The target was acyl carrier protein from Pseudomonadota.

Target sequence: MSPVSQILSDSLATILENVSTETPIEFNSDTNILDFVDSFAIVDLLLETEGRLETEFGRYVPLADDTIFDAEKSPLRKWSTWISYVESRLAE

Starting minibinder sequence: SLVESVKNFDKEYFNRILDRVMSGFAAGKYTPRAVILILVFMRDGVIEMLSKLDEFVAKGEITEEEKERARKLLEEALKDVIEAIKEAEN

Co-folded model of the target and the binder:
Amino acid sequence: MSPVSQILSDSLATILENVSTETPIEFNSDTNILDFVDSFAIVDLLLETEGRLETEFGRYVPLADDTIFDAEKSPLRKWSTWISYVESRLAE
Amino acid sequence: SLVESVKNFDKEYFNRILDRVMSGFAAGKYTPRAVILILVFMRDGVIEMLSKLDEFVAKGEITEEEKERARKLLEEALKDVIEAIKEAEN
């Protein structure tokens, strides 16, 4: 598993422990993260992810933009697009 | 679910997230545009919960007592996030 994929998995797991103990174990490429988190947990997820990315890569990579908060276009709607989104932001 | 979010609204969790957002802004981690996007998203979530309270009671999904608890806490959260938006705009 890539460092980015591991960071995103760990970040989501941390957030889900805060909001629910009945979290599905399975993370596949089609998982819609928005099925498991509400508005505030999305913000918490962004903050946790940014912190872990900063620790791993030594620099701050902002993740918030218009598309993340758009319920129809968000990369959070599919696990694989969430990974791709974060990877593209790291490459910038 | 939105019903569970209203029923079990955790004001301390909300406060912790809001504090982390505003601390990040003060530390220069967010542009003003980025922090406003985050805060407006949080504000809109609170507004949605407030707008559904009467409906949830009418459907029997929450009690009147749960509604009054949620309304008090959500109104406080709304005030807090609106103040944060004003701070970020200035």
């Amino acid at each position: 598993m890539s460092p980015v994929s591991q960071i995103l998995s760990d970040s989501l797991a941390t957030i889900l422990e805060n909001v629910s103990t009945e979290t599905p174990i399975e993370f596949n490429s089609d998982t819609n993260i928005l099925d498991f988190v509400d508005s505030f947990a999305i913000v918490d997820l962004l903050l946790e992810t940014e912190g872990r990315l900063e620790t791993e890569f030594g620099r701050y990579v902002p993740l918030a933009d218009d598309t993340i908060f758009d319920a129809e276009k968000s990369p959070l709607r599919k696990w694989s697009t969430w990974i791709s989104y974060v990877e593209s932001r790291l490459a910038e | 679910s939105l019903v569970e979010s209203v029923k079990n609204f955790d004001k301390e969790y909300f406060n912790r997230i809001l504090d982390r957002v505003m601390s990040g802004f003060a530390a220069g981690k967010y542009t003003p545009r980025a922090v406003i996007l985050i805060l407006v998203f949080m504000r809109d979530g609170v507004i949605e919960m407030l707008s559904k309270l009467d409906e949830f009671v009418a459907k029997g999904e929450i009690t009147e007592e749960e509604k009054e608890r949620a309304r008090k806490l959500l109104e406080e959260a709304l005030k807090d996030v609106i103040e944060a938006i004003k701070e970020a705009e200035n």

All structures and binding outcomes described here were predicted by computation, and none was measured.

## Variant 1: F14A, L37S

The first changes shrank two binder residues: F14, which lay against target F40, and L37, which rested on target D65, D66 and F69. Their predicted effect on binding was an improvement, and the variant became the baseline. A14 still reached target F40, while S37 kept target F69 and hydrogen-bonded to D66. A small side chain may have suited this acidic patch better than leucine, although neither change was tested alone.

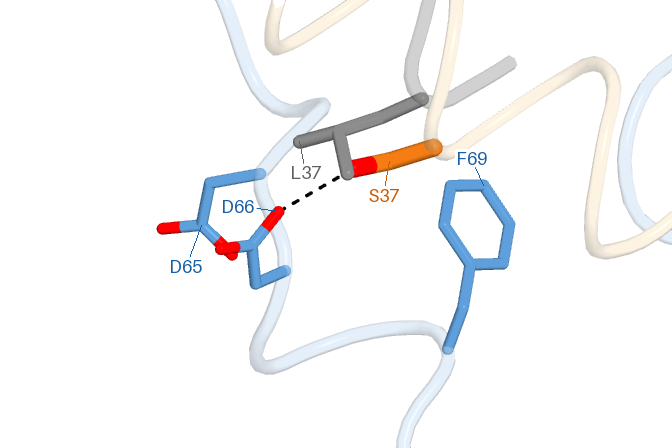
Binder change L37S beside target D65, D66 and F69, with the old side chain gray, the new one orange and target residues blue. In every panel, a dashed line is a polar contact in that particular model; a bond that most other predictions lack is treated as absent in the text.

## Variant 2: E4Y, N8S, Y13M, I17F

Binder E4 had hydrogen-bonded to target E22 and T23, and N8 had touched target S20. Y13 had hydrogen-bonded to target D44 amid N18, V19, F40 and A41, while I17 had met target V43 and D44. Predicted engagement of the target waned sharply. The variant could not be placed reliably, leaving no new contacts to explain the decline.

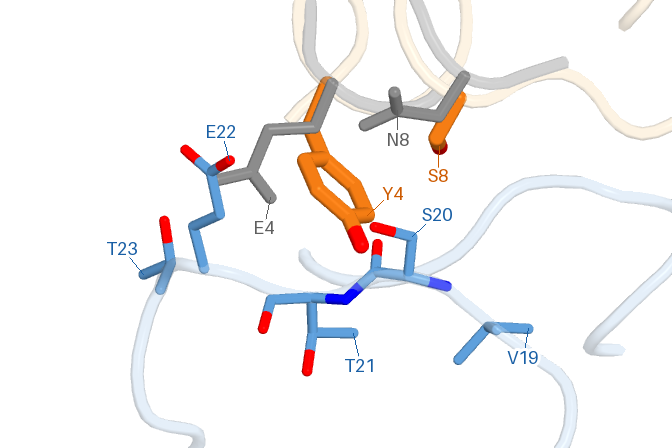
Binder changes E4Y and N8S, overlaid on the earlier design's pose, near target V19, S20, T21, E22 and T23.

## Variant 3: A14W, V21W

Tryptophan replaced binder A14, which touched target F40, and V21, which grazed target V43 and L47. In the model, this pair tended to worsen binding greatly. W14 stayed on target F40 and W21 spread across target V43, L46, L47 and A64, but contacts with target N18 and S20 disappeared. The large rings may have shifted how the binder's second helix sat.

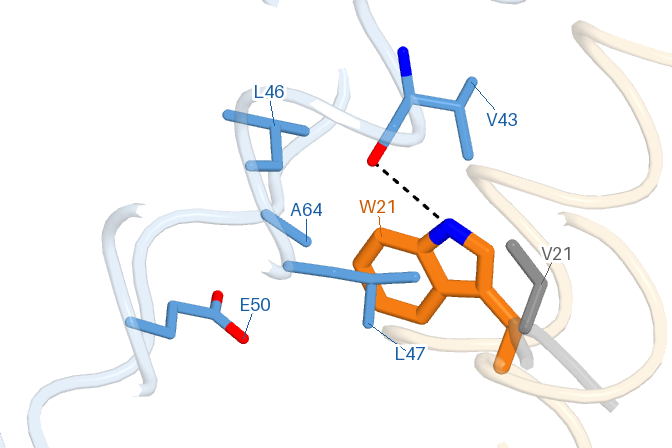
Binder change V21W among target V43, L46, L47, E50 and A64.

## Variant 4: Y13N, I17K

Both changes lay beside target D44, which binder Y13 had hydrogen-bonded and binder I17 had covered along with target V43. The computed result was a severe impairment. K17 formed a salt bridge with target D44 and touched F40, but N13 made no lasting contact. The new charge pair apparently could not replace the tyrosine's broad packing and the isoleucine's nonpolar surface.

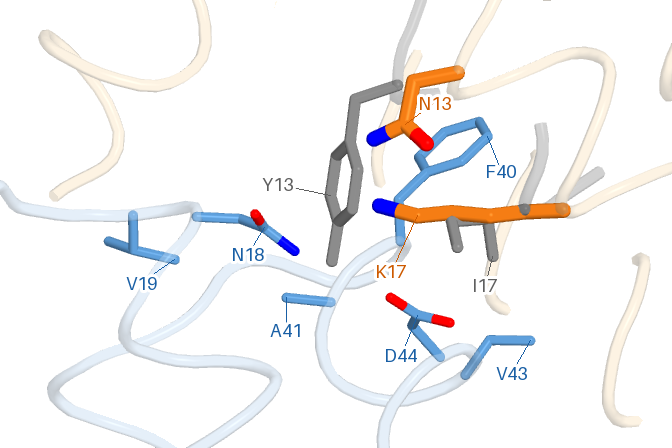
Binder changes I17K and Y13N near target N18, V19, F40, A41, V43 and D44.

## Variant 5: E4Q, V21L, F41M, V81M

Binder F41, in the third helix, had nestled among target S39, I42, V43 and F69. E4 had bonded to target E22 and T23, V21 had skimmed target V43 and L47, and V81 had met target F40. Modelled engagement fell steeply. M41 retained only target F69 and Q4 lost its partners, while L21 still brushed target L47 and M81 kept target F40. Methionine probably filled the aromatic site poorly, though its share of the loss was not isolated.

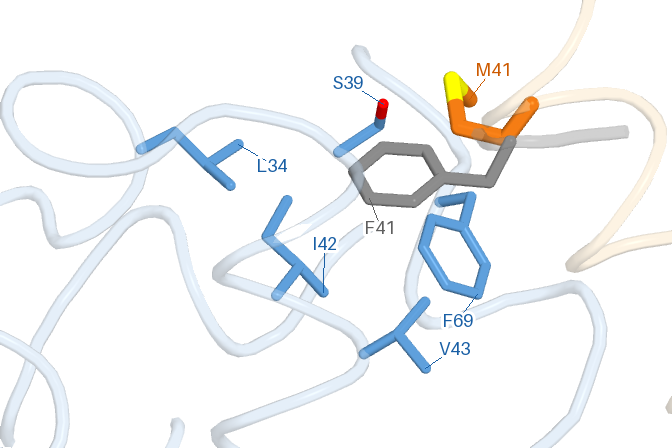
Binder change F41M among target L34, S39, I42, V43 and F69.

## Variant 6: A14L, R33T, S37G, V81K

Binder A14 and V81 had both touched target F40, while R33 and S37 had held target D66 through a salt bridge and a hydrogen bond, respectively. Together, the changes were predicted to make binding much worse. L14 remained on target F40, but T33 and K81 had no stable partners, and G37 only grazed target F69. Releasing target D66 while disturbing the nonpolar cover of F40 plausibly contributed.

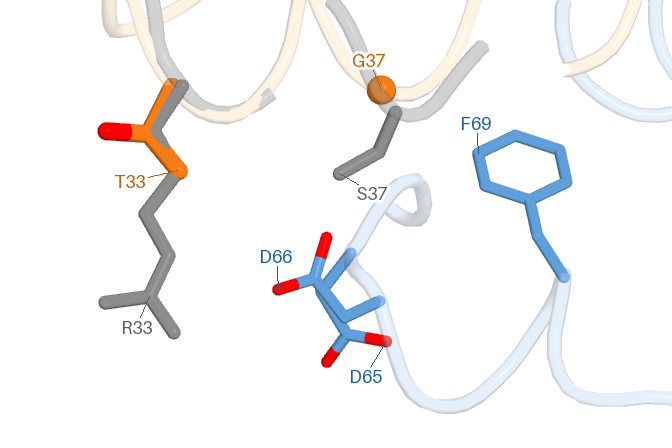
Binder changes S37G and R33T opposite target D65, D66 and F69.

## Variant 7: N8G, Y13R, A14F, E68K

In the baseline, binder N8 touched target S20, Y13 bonded to target D44 and A14 met target F40, whereas binder E68 had no regular partner. The prediction was an impairment. R13 paired with target D38 in place of the tyrosine's contacts, F14 stayed on target F40, and binder G8 and K68 were unengaged. Salt bridges to target E48 and E54 returned, but seemingly did not offset the lost packing.

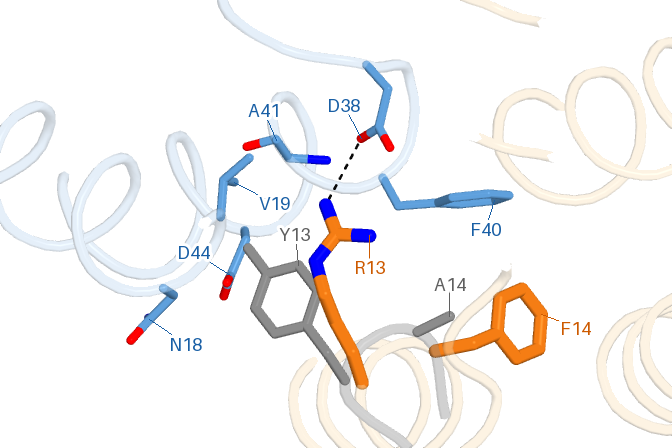
Binder changes Y13R and A14F near target N18, V19, D38, F40, A41 and D44.

## Variant 8: E4R, V21F, Y30N, F41L

Binder E4 had sat close to the like charge of target E22, and V21 had lightly touched target V43 and L47. Y30 had hydrogen-bonded to target E50, and F41 had filled the site around target I42 and F69. Engagement waned in the model. R4 formed a salt bridge with target E22, and F21 settled against target V43 and L47. However, N30 lost target E50 and L41 kept only target F69, losses that probably outweighed the better charge match.

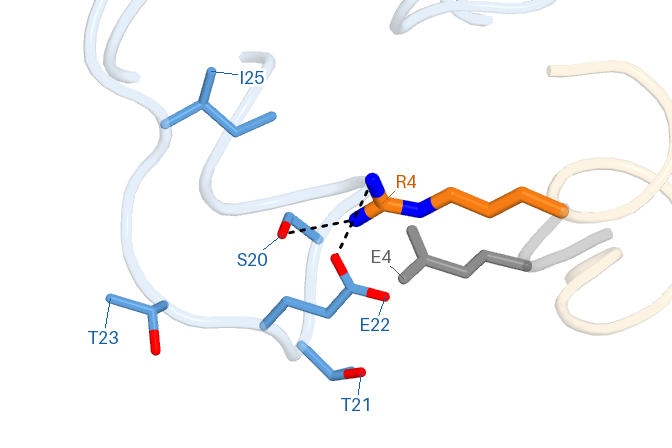
Binder change E4R beside target S20, T21, E22, T23 and I25.

## Variant 9: A14V, I17F, V21I, F41S

These changes fell on the binder's nonpolar face, where A14, I17 and V21 ran along target F40, V43, D44 and L47, and F41 met target S39, I42, V43 and F69. The combination tended to worsen predicted binding drastically. No dependable arrangement of the complex emerged, so crowding at binder position 17 and a cavity at 41 remained conjectures.

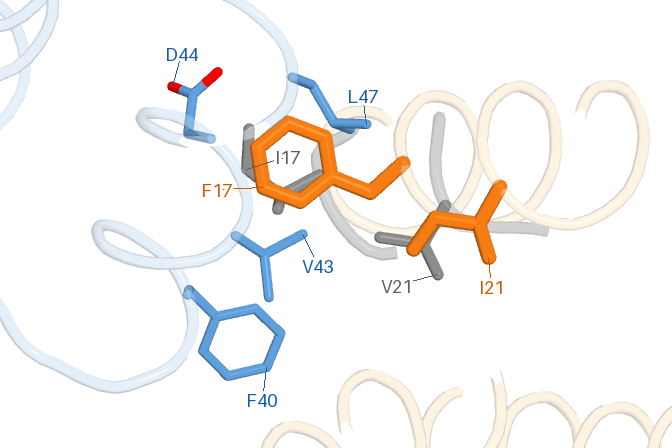
Binder changes I17F and V21I with target F40, V43, D44 and L47.

## Variant 10: N8D, A14L

Binder N8, in a loop, had rested on target S20, and A14 on target F40. The expected effect of replacing them was an impairment. D8 made no persistent contact, and although L14 touched target F40, binder Y13 no longer did. Leucine may have crowded the neighbouring tyrosine, and aspartate may have been unwelcome near so acidic a target.

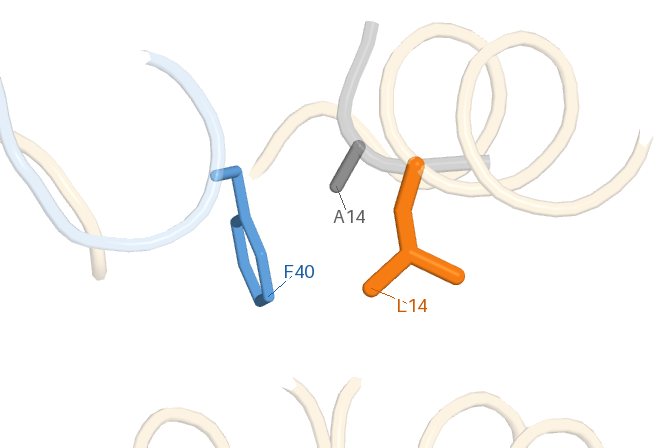
Binder change A14L beside target F40.

## Variant 11: N8I, I17T, V21A, I38V

Binder N8 had touched target S20, I17 and V21 had faced target V43, D44 and L47, and I38 had lain on target V43, A64 and F69. Computed engagement weakened. T17 added target F40 to its contacts, but V38 lost target A64, I8 only brushed target S20 and T21, and A21 scarcely reached target L47. Trimming several nonpolar side chains together may have loosened the fit.

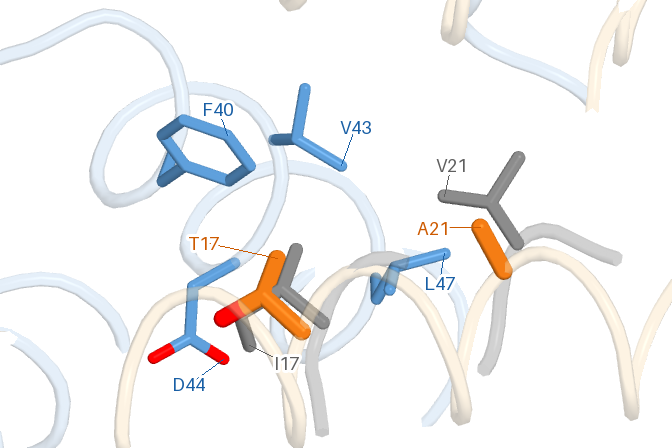
Binder changes I17T and V21A along target F40, V43, D44 and L47.

## Variant 12: S5A, V6I, A14F, S37L

This variant restored the starting residues at binder A14, on target F40, and S37, bonded to target D66. It also altered S5, which grazed target D38, and the binder's unengaged V6. These changes tended to worsen modelled binding. Binder A5 and I6 added no contacts, F14 kept target F40, and L37 covered target D65, D66 and F69 without the hydrogen bond. The reversal supported a preference for small residues at binder position 14, 37 or both.

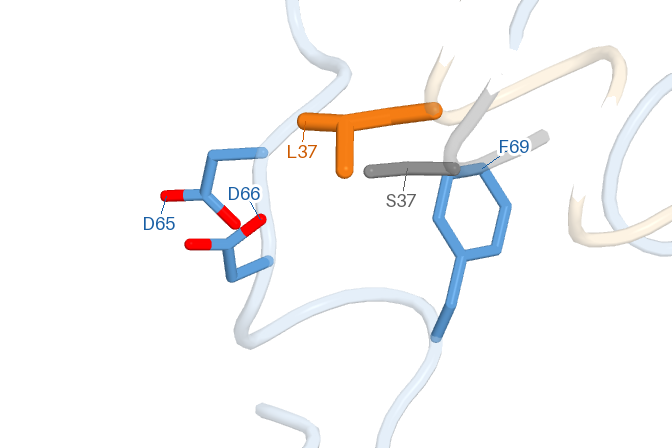
Binder change S37L against target D65, D66 and F69.

## Variant 13: N8G, G24L, S37A, G45E

Binder G24 had lacked a stable partner, and G45 had scarcely reached target S39. N8 had touched target S20, and S37 had bonded to target D66. The predicted result was an improvement, and all four changes entered the baseline. L24 reached target Y60 and E45 lay against target S39, while binder V21 and Y30 gained packing on target L47 and K29 regained its salt bridge to target E54. G8 disengaged and A37 only skimmed its patch, so the serine's hydrogen bond appeared dispensable. Filling the space beside the former glycines was a plausible source of the gain.

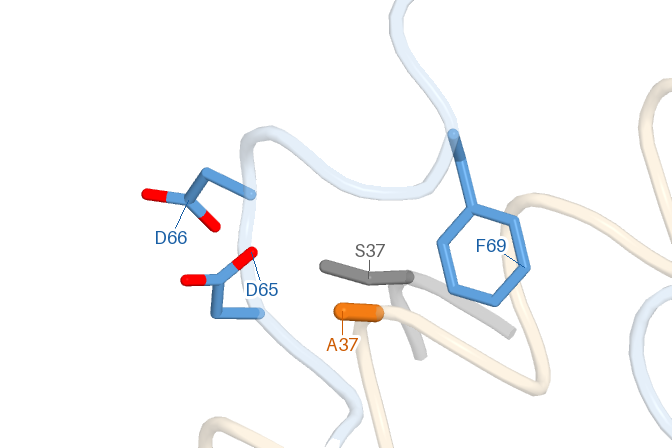
Binder change S37A near target D65, D66 and F69.

## Variant 14: R20K, Y30H, I38G, F41L

Binder R20 had paired with target D44, Y30 had met target L47, E50 and P62, and I38 and F41 had shared target V43 and F69. Predicted engagement dropped markedly. K20 preserved the salt bridge, and H30 hydrogen-bonded to target E50 and Y60. G38, however, made only glancing contact, and L41 lost target I42 and V43, suggesting that polar bonds could not compensate for a hollowed nonpolar centre.

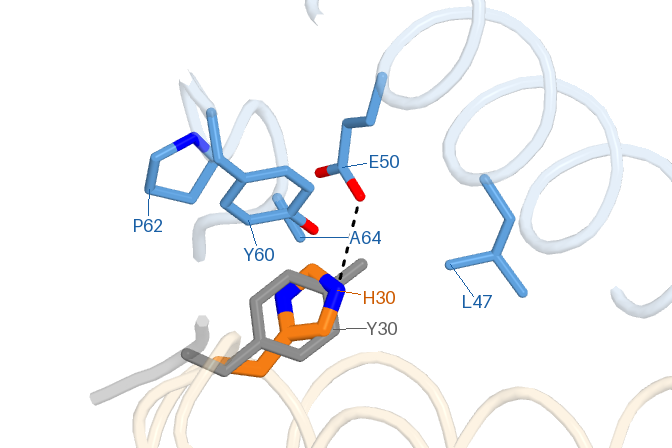
Binder change Y30H among target L47, E50, Y60, P62 and A64.

## Variant 15: I17L, A27S, A34E, I38T

Binder I17 had covered target F40, V43 and D44, and I38 had covered target V43, A64 and F69. A34 had grazed target A64, while binder A27 had no consistent contact. This set tended to improve computed binding and was carried forward as the baseline. E34 lay on target P62 and formed a salt bridge with R89, and binder Y30 gained target Y60 and A64. L17 kept target F40 and D44, T38 kept target V43 and F69, and S27 stayed free. The new charge pair offered a likely explanation, although no variant isolated it.

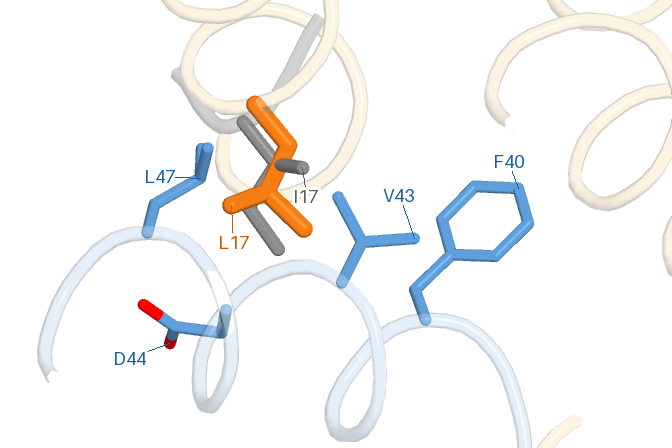
Binder change I17L beside target F40, V43, D44 and L47.

## Variant 16: S5Y, L24H, E34D, A37W

Binder S5 had brushed target D38 and S39, L24 had rested on target Y60, E34 had paired with target R89, and A37 had met target D65 and F69. The model indicated a large impairment. Y5 and H24 hydrogen-bonded to target D38 and Y60, respectively, but D34 lost the salt bridge and W37 exchanged target F69 for D66. Aspartate was perhaps too short, and tryptophan too bulky.

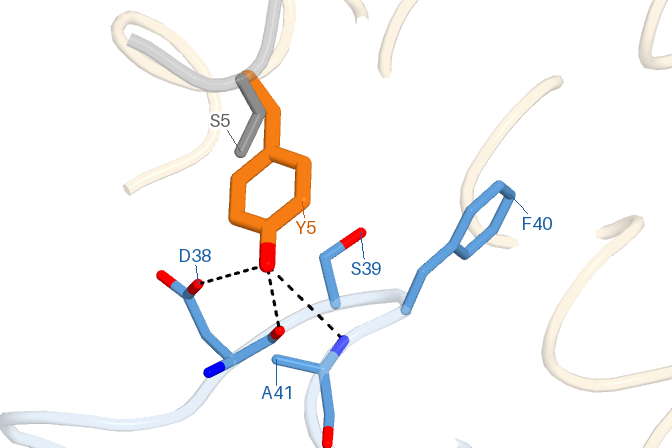
Binder change S5Y near target D38, S39, F40 and A41.

## Variant 17: L17K, L24F, K29A, Y30K

Binder L17 had touched target F40 and D44. L24, K29 and Y30 had surrounded target Y60, with K29 also pairing with target E54 and Y30 bonding to target E50. Expected engagement waned steeply. The model found no convincing placement, so contacts offered no explanation, though burying lysines at packing positions may have been costly.

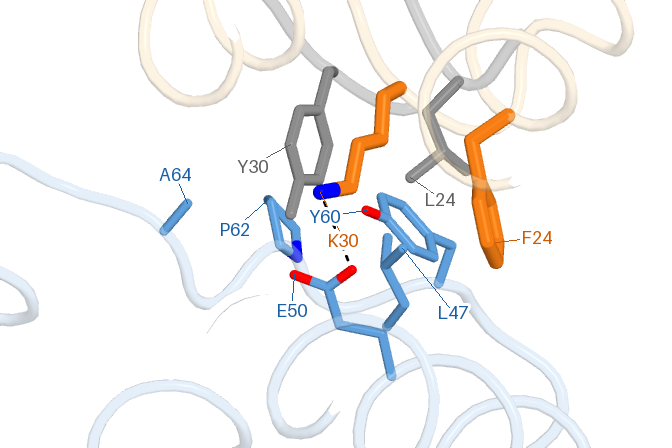
Binder changes Y30K and L24F with target L47, E50, Y60, P62 and A64.

## Variant 18: A37Y, F41L

Binder A37 and F41, a helical turn apart, had shared target F69, with A37 also touching target D65 and F41 touching target S39, I42 and V43. The pair of changes tended to worsen predicted binding. Y37 added a hydrogen bond to the backbone of target D66, but L41 lost target I42 and V43, and binder T38 left target F69. Leucine again seemed unable to span the phenylalanine's site, though tyrosine's bulk may also have mattered.

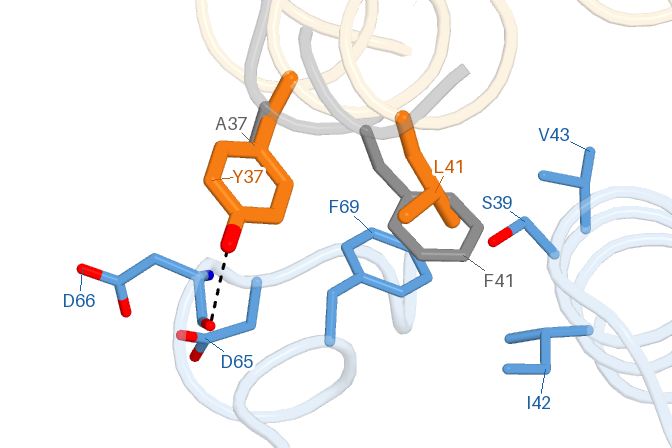
Binder changes F41L and A37Y among target S39, I42, V43, D65, D66 and F69.

## Variant 19: Y30F, R33E

Binder Y30 had hydrogen-bonded to target E50 while lying on Y60, P62 and A64, and binder R33 had lightly touched target D66. The predicted outcome was a severe impairment. F30 kept most of the packing but lost the hydrogen bond and target A64, while E33 found no stable partner. Removal of the hydroxyl, repulsion from the acidic patch around target D66, or both could have been responsible.

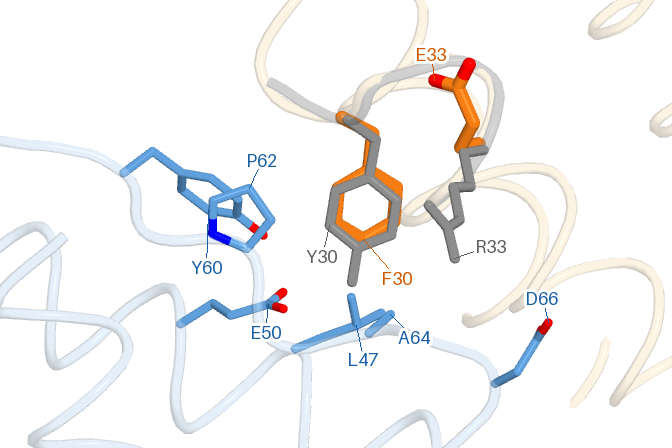
Binder changes Y30F and R33E near target L47, E50, Y60, P62, A64 and D66.

## The resulting design and the target's preferences

Variant 15 was the best design overall, with predicted binding far better than that of the start. It carried N8G, F14A, I17L, G24L, A27S, A34E, L37A, I38T and G45E.

Final sequence: SLVESVKGFDKEYANRLLDRVMSLFASGKYTPREVIATLVFMRDEVIEMLSKLDEFVAKGEITEEEKERARKLLEEALKDVIEAIKEAEN

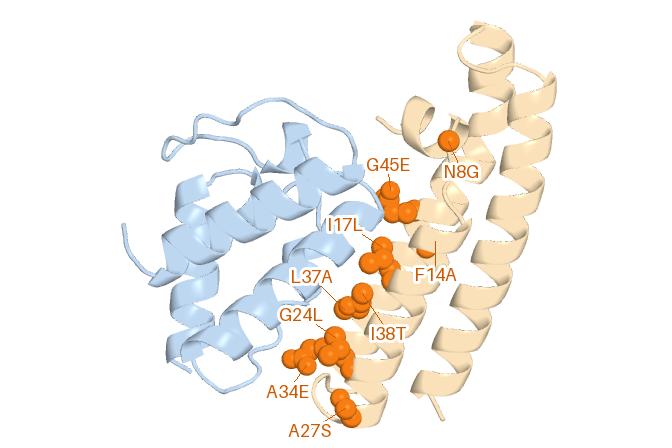
The whole final complex, with the target pale blue, the binder pale orange and the side chains that differ from the start as orange spheres.

The final interface was modelled with confidence, but because changes always came in groups, preferences at single positions remained inferences. The predictions favored a largely nonpolar centre, with binder F9, A14, L17, M42 and V46 around target F40, and binder F41 spanning target S39, I42, V43 and F69. They favored phenylalanine at binder position 41, leucine or isoleucine at 17, alanine at 14, and alanine or serine at 37. Position 38 accommodated isoleucine or threonine against target V43 and F69, and leucine at 24 suited target Y60.

Around this centre, the predictions favored tyrosines that both packed and hydrogen-bonded, binder Y13 to target D44 and binder Y30 to target E50. They also favored complementary charges, with binder R20, K29 and E34 facing target D44, E54 and R89, respectively, and accommodated binder E45 bonded to target S39.

On this evidence, the binder changes to avoid were replacement of Y13, V21, Y30 or F41, bulk at 14 or 37, lysine or phenylalanine at 17, glycine at 38, and an acidic residue at 33. New hydrogen bonds or salt bridges did not rescue predicted binding in any variant that gave up one of those three aromatic residues.